Researcher: The target is a recombinase from Bacteroidales, possibly just one domain: MWWNRQKKTSPTTPRGRKIARLDRIFSQYIRRRDCGFAYGFCISCGRVIYYNKCDAGHYINRRHMATRYDEMNVNAQCIQCNRFTEGNIQGYRLGLIEKVGEKNVEMLEIKRFNSCKLTDAELDILIDLFKKKLETLEKNQVFLQ

The starting design, a 66-residue minibinder, is: EVPKEELREALRRMARVLKRRYLRRQRELGLSPEEIAEISEKPVFSIAENYYVAYGFEALLEYIKR

A model of the two together, with the target as the first chain:
């Protein structure tokens, strides 16, 4: 049967595996930054969310590499907003302005048009950067308590 | 390098400002009075701490002034 000739998805390339690793580490960092070890608030609707029950939602779509790993562009977001209401873009923009200021949001909106092609070395730098940031958040959970 | 007492005071101020702004924004977004009441009871100091860890002291002061 010719339908049985469809191959399984080819193994991810070494670069593709590195991007997947970066995406996973970045998501862990964002969700820990915004939810800590107790709770956070959805950037777009303001409802209470938890580290293991939310997404690292992108304001500017994650297909845009210039902003894919921008810490202001990605925030903890409830599943309903991110997956079922097209990211709740209106609510997201309001929450982001409150968090980082309207000027930074406007700069972020322009940044998506930048060309961005990350080298393997740059991906390694980002992986190390966000691993260290995640470790810092995990070590400082009682920083001033 | 920020003195520890100055940082702690700034974090307290940020937590107060953050809570006030959060509640205002949530009313504007149309959350129910019940949801707003639940959120108003939740401490936010750890969120202020993580903001400082993520963005630094100058960003923390900018948040307070904004």
């Amino acid at each position: 049967m010719w339908w049985n000739r469809q191959k399984k998805t080819s193994p991810t390339t070494p670069r593709g595996r590195k991007i997947a690793r970066l995406d996973r580490i970045f998501s862990q960092y964002i969700r820990r930054r915004d939810c800590g070890f107790a709770y956070g608030f959805c950037i777009s609707c303001g409802r209470v969310i938890y580290y293991n029950k939310c997404d690292a939602g992108h304001y500017i779509n994650r297909r845009h590499m210039a902003t894919r790993y921008d810490e202001m562009n990605v925030n903890a977001q409830c599943i309903q907003c991110n997956r079922f209401t097209e990211g709740n873009i209106q609510g997201y923009r309001l929450g982001l302005i409150e968090k980082v200021g309207e000027k930074n949001v406007e700069m972020l909106e322009i940044k998506r048009f930048n060309s961005c092609k990350l080298t393997d070395a740059e991906l390694d730098i980002l992986i190390d950067l966000f691993k260290k940031k995640l470790e810092t958040l995990e070590k400082n959970q009682v920083f001033l308590q | 390098e920020v003195p520890k007492e100055e940082l702690r005071e700034a974090l307290r101020r940020m937590a107060r400002v953050l809570k006030r702004r959060y509640l205002r924004r949530q009313r504007e977004l149309g959350l129910s009075p019940e949801e707003i009441a639940e959120i108003s009871e939740k401490p936010v100091f750890s969120i202020a701490e993580n903001y400082y860890v993520a963005y630094g002291f100058e960003a923390l002061l900018e948040y307070i002034k904004r």

Where does it sit?

Modeller: Its three helices and their loops cover the target's strand residues F41 and G46 to V48, the loop around Y39, helical residues R33, E98 and K99, and the C-terminal tail. All structures and binding changes here are computed, with nothing measured in a lab.

Researcher: Does V44L, in helix 2, enhance binding?

Modeller: No, it reduces predicted binding. Both side chains pack against target F41, and binder R66 even gains a hydrogen bond to target E98's backbone. The contacts don't explain the drop.

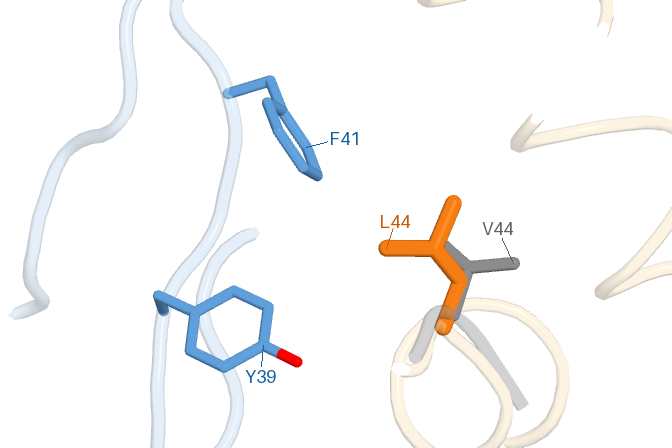
V44L beside target Y39 and F41, with the old side chain gray, the new one orange and target residues blue. Here and below, any dashes link polar atoms that lie close in one sampled model; the text counts only contacts that most of the models share.

Researcher: Estimate whether K42H, also in helix 2, improves, impairs or maintains binding.

Modeller: It likely impairs binding severely. Lysine lies against target Y39 and V48, which a shorter, stiffer histidine may not manage. The variant has no reliable pose, so that explanation is tentative.

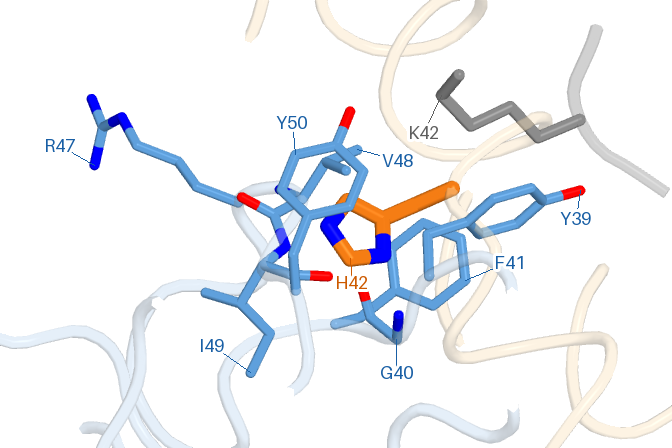
K42H overlaid on the parent sequence's pose, near target Y39, F41 and V48.

Researcher: Give me a call on L7V in helix 1: keep, cut or indifferent?

Modeller: Indifferent; predicted binding is flat. The shorter valine loses leucine's contact with target L144, and binder R24's salt bridge to target E98 goes too. Both seem dispensable here.

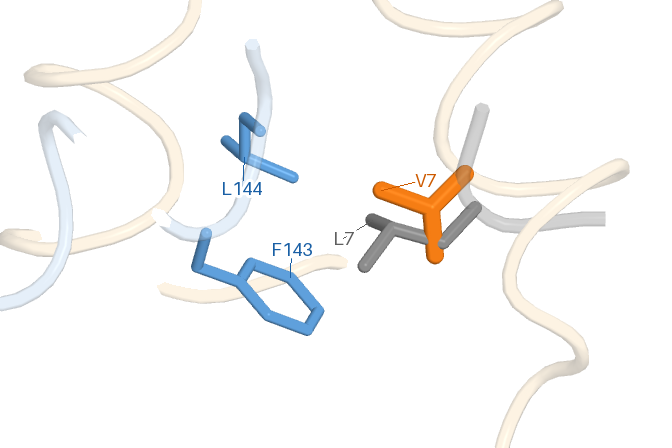
L7V with target F143 and L144.

Researcher: Does Y22F, in helix 1, weaken or strengthen binding?

Modeller: Neither; modelled binding is steady. The ring still rests on target F41 and now touches target E98, whose salt bridge passes from binder R24 to R25. The hydroxyl appears unnecessary.

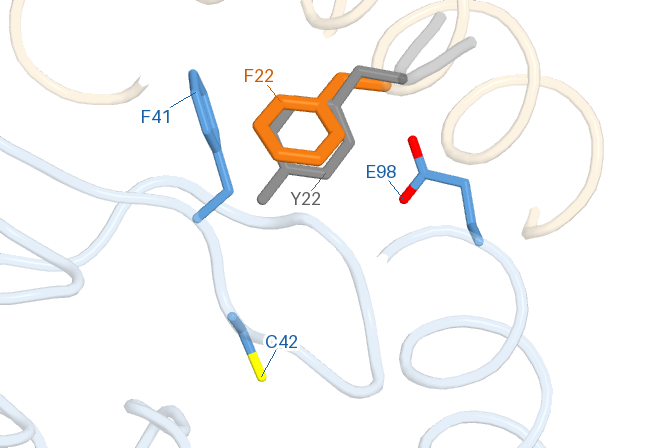
Y22F with target F41, C42 and E98.

Researcher: Does E35D, in the loop after helix 1, enhance binding?

Modeller: No, predicted binding falls. Both acids form a salt bridge with target R47, but binder L31 shifts from that arginine to target C45. The shorter acid may hold the loop less favorably.

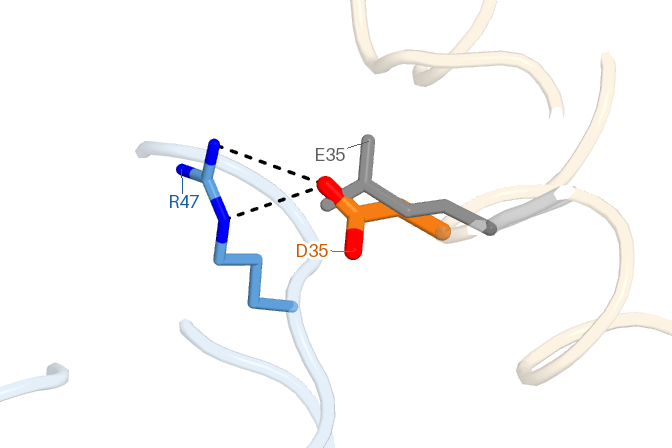
E35D with target R47.

Researcher: What is your estimate for I39K, in the same loop?

Modeller: It likely impairs binding. Isoleucine packs against target F41, whereas lysine finds no lasting contact, and binder K42 leaves target V48. This patch probably prefers a nonpolar partner.

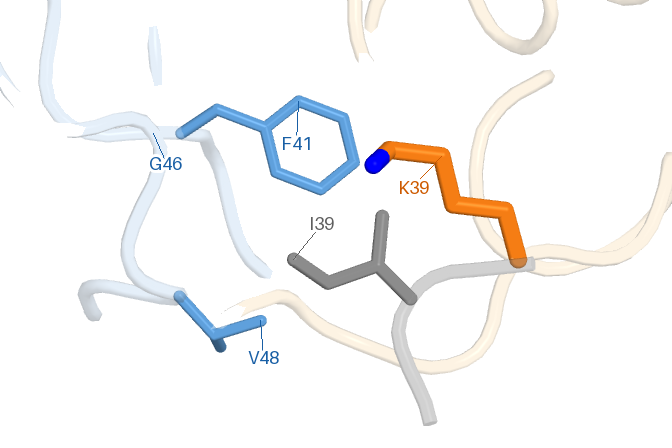
I39K with target F41, G46 and V48.

Researcher: Keep, cut or indifferent on R8Y, in helix 1?

Modeller: Indifferent; computed binding hardly moves. Either side chain only grazes target L144, so the chemistry here seems to matter little.

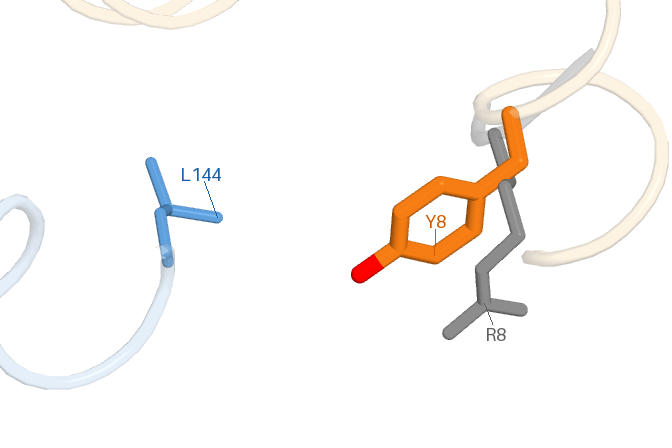
R8Y with target L144.

Researcher: Does R66K, at the binder's C-terminus, weaken or strengthen binding?

Modeller: It weakens predicted binding sharply. Arginine hydrogen-bonds to the backbone of target K99 and lies against V100 and G101, while lysine merely brushes them. Positive charge alone apparently cannot replace arginine's reach and flat guanidinium group.

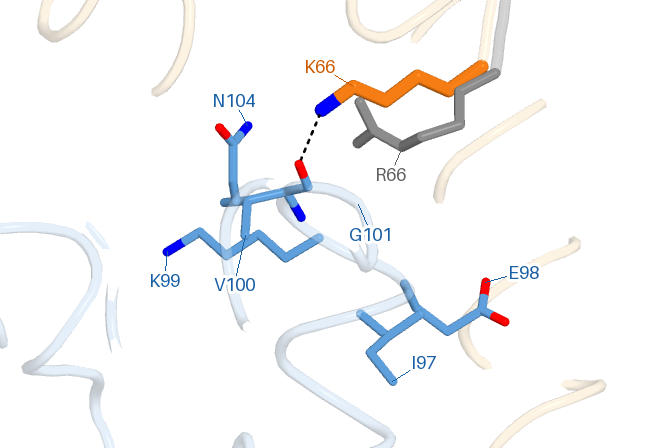
R66K with target K99, V100 and G101.

Researcher: Does L29I, in helix 1, enhance binding?

Modeller: No, predicted binding is unaltered. Both isomers sit against target C45, which seems to accept either shape.

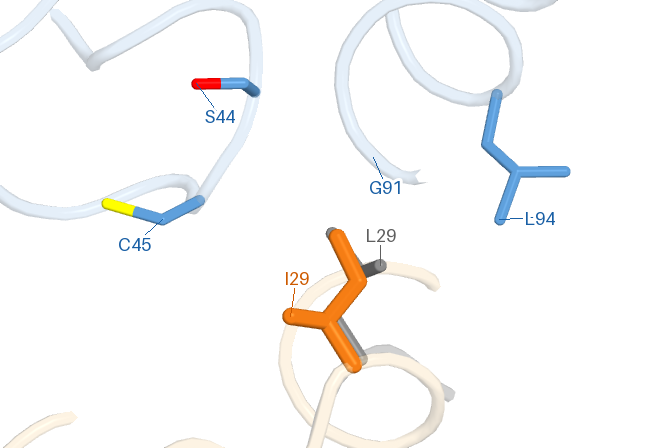
L29I with target S44, C45, G91 and L94.

Researcher: How do you estimate N50Q, in helix 2?

Modeller: It likely impairs binding. Asparagine hydrogen-bonds to the backbone of target R33 and touches L137. Glutamine trades both for a hydrogen bond and packing at target G36, suggesting its extra carbon carries the amide past the better partner.

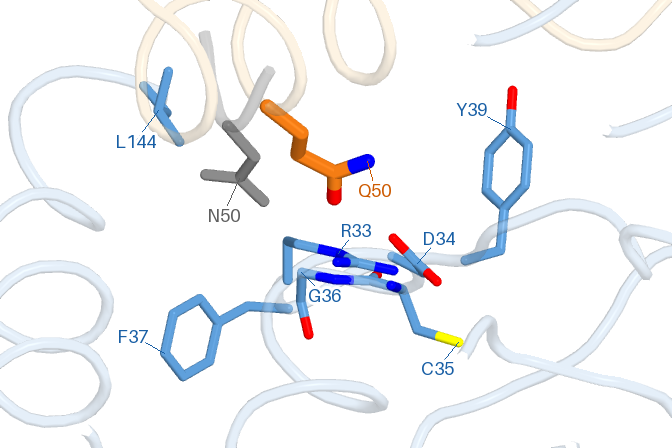
N50Q with target R33, G36 and F37.

Researcher: Your call on Y52W, in helix 2?

Modeller: Cut; predicted binding is far worse, and the variant's placement is uncertain. Tyrosine has no persistent target contact, so contacts offer no explanation. The bulkier ring might disturb the binder's own packing.

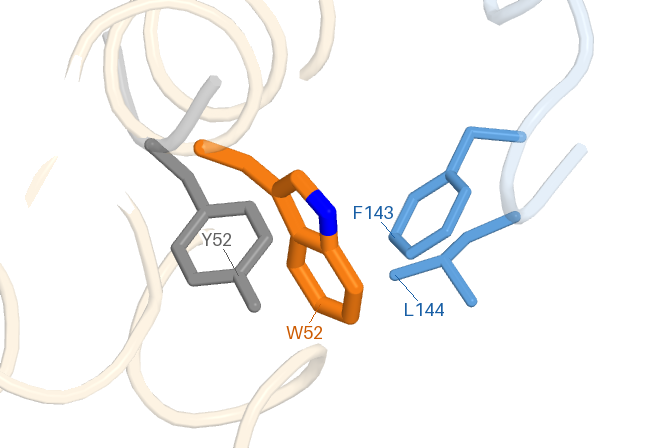
Y52W overlaid on the parent sequence's pose, near target F143 and L144.

Researcher: Back at the C-terminus, does R66E weaken or strengthen binding?

Modeller: It greatly weakens modelled binding. Glutamate holds none of arginine's contacts with target K99, V100 and G101, and cannot donate a hydrogen bond to a backbone carbonyl. Since lysine also fares badly, the preference seems to be for arginine itself.

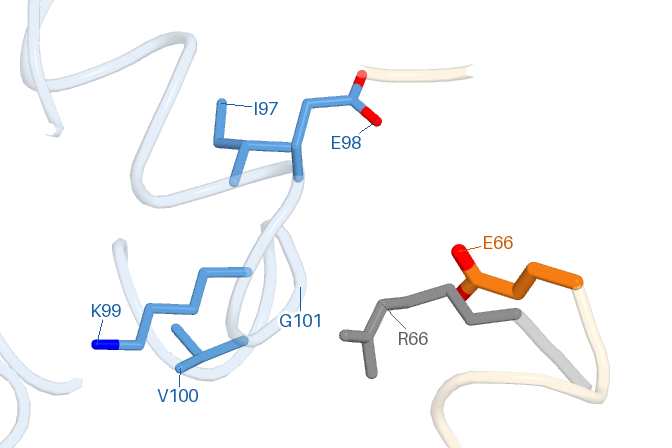
R66E with target E98, K99, V100 and G101.

Researcher: Does N50Y enhance binding?

Modeller: No, it lowers predicted binding. Tyrosine packs against target G36 and L137 but, like glutamine, loses the hydrogen bond to target R33's backbone. A short polar side chain seems to fit best. The parent sequence remains the starting design.

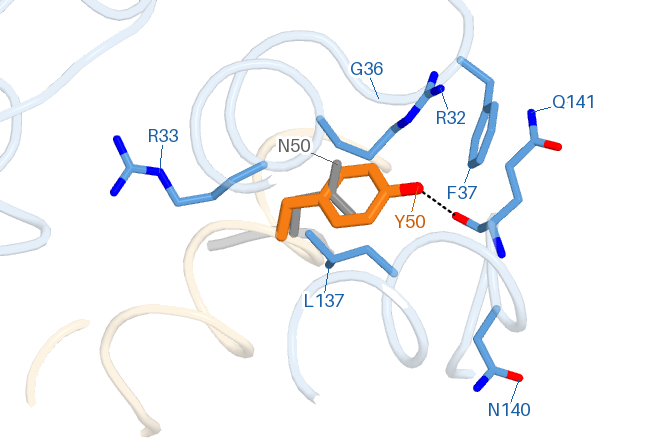
N50Y with target R33, G36 and L137.

Researcher: Estimate the effect of P43D, early in helix 2.

Modeller: It likely improves binding, and this candidate becomes the parent sequence. Proline's backbone hydrogen bond to target Y39 gives way to aspartate packing on that residue. Binder I47 also meets Y39, while binder R8 and F45 engage the target's tail at L144 and Q145. Binder R25, Q26 and L31 lose contacts along target I43 to R47. Removing the rigid proline may let the helix settle differently.

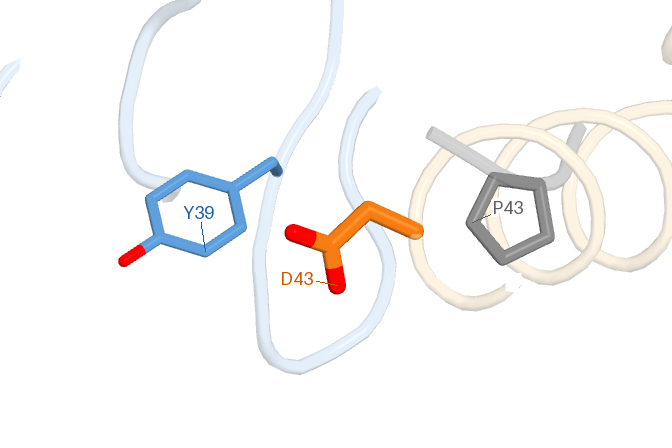
P43D with target Y39.

Researcher: Keep, cut or indifferent on the loop mutation I39V?

Modeller: Keep; predicted binding improves, so the parent sequence now carries both mutations. Isoleucine touches target F41 and V48, whereas valine touches Y39 and F41. Binder S40 and D43 gain hydrogen bonds to target Y39, though binder L7 and F45 leave target L144, and binder I47 leaves Y39. Valine stays nonpolar, unlike lysine, and its smaller size may let the loop draw closer.

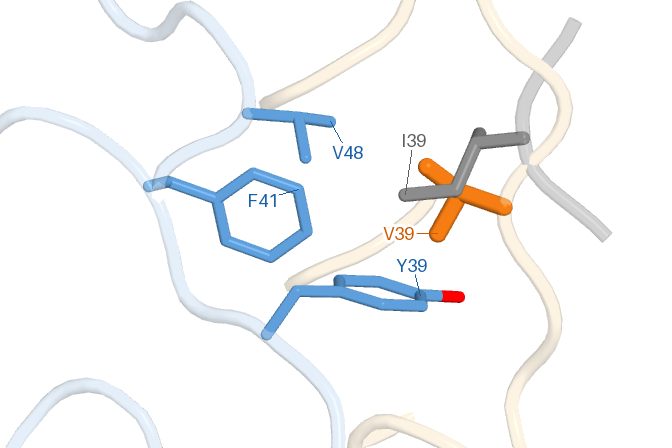
I39V with target Y39, F41 and V48.

Researcher: Does I47Q, in helix 2, weaken or strengthen binding?

Modeller: It weakens predicted binding considerably. In this parent sequence, isoleucine only skims target R33 to G36 and Y39 to F41. Glutamine adds a hydrogen bond to target Y39's backbone and packs on F41, while binder R66 slips off target G101. The contacts don't readily explain so large a drop, but enclosing a polar amide here may be costly.

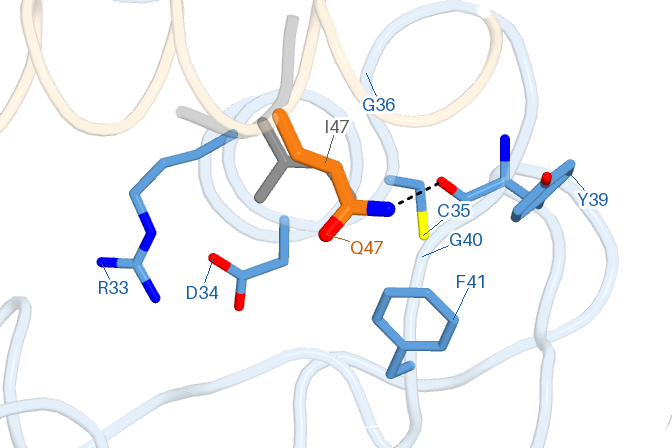
I47Q with target R33 to G36 and Y39 to F41.

Researcher: Does S46E, next door, enhance binding?

Modeller: No, predicted binding is about the same. Glutamate keeps serine's packing and hydrogen bond to the backbone of target F37 and adds contact with G36, while binder V44 loses target Y39. The exchange looks even, and serine stays.

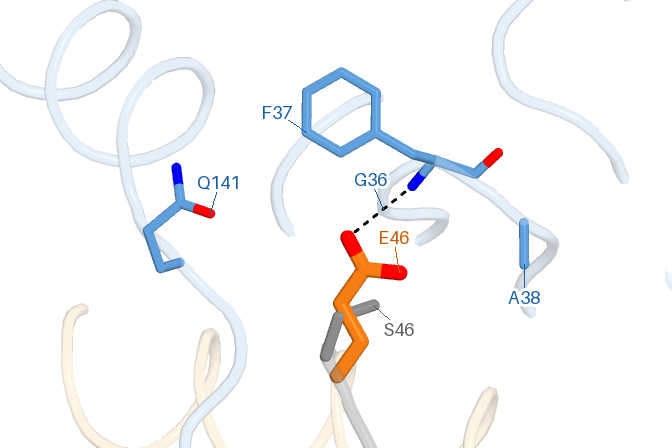
S46E with target G36, F37, A38 and Q141.

Researcher: Which candidate is best overall?

Modeller: The one carrying P43D and I39V, predicted to bind far better than the start and with a confidently modelled interface: EVPKEELREALRRMARVLKRRYLRRQRELGLSPEEIAEVSEKDVFSIAENYYVAYGFEALLEYIKR

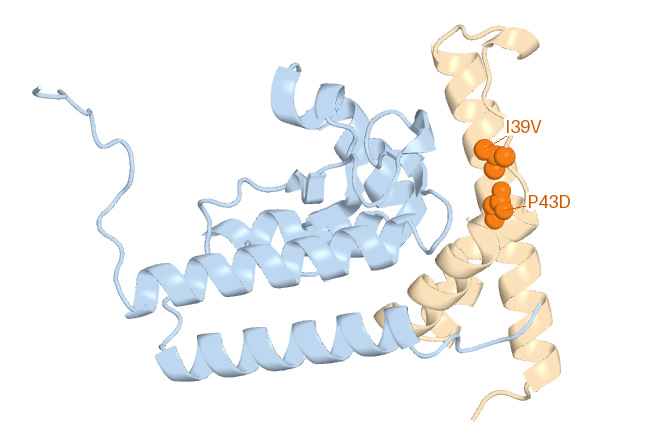
The final complex, with the target pale blue, the binder pale orange and the side chains of I39V and P43D as orange spheres.

Researcher: What does this target want from a binder?

Modeller: The predictions favor a close fit around target Y39 and F41. That means small nonpolar valines at binder positions 39 and 44, a ring at 22, lysine over histidine at 42, and aspartate over proline at 43, with S40 and D43 hydrogen-bonding to target Y39.

Elsewhere they favor asparagine at binder position 50 for target R33's backbone, arginine at 66 against target V100 and G101, and glutamate over aspartate at 35. Binder R24 and R25 pair with target E98, and Y51 and Y63 rest on target K99, though those positions are untested. Binder positions 7, 8, 29 and 46 tolerate the substitutions tried.

The predictions argue against lysine at 39, glutamine at 47, larger side chains at 44, 50 and 52, and swapping R66 for lysine or glutamate. An added hydrogen bond or a conserved charge does not by itself ensure better predicted binding.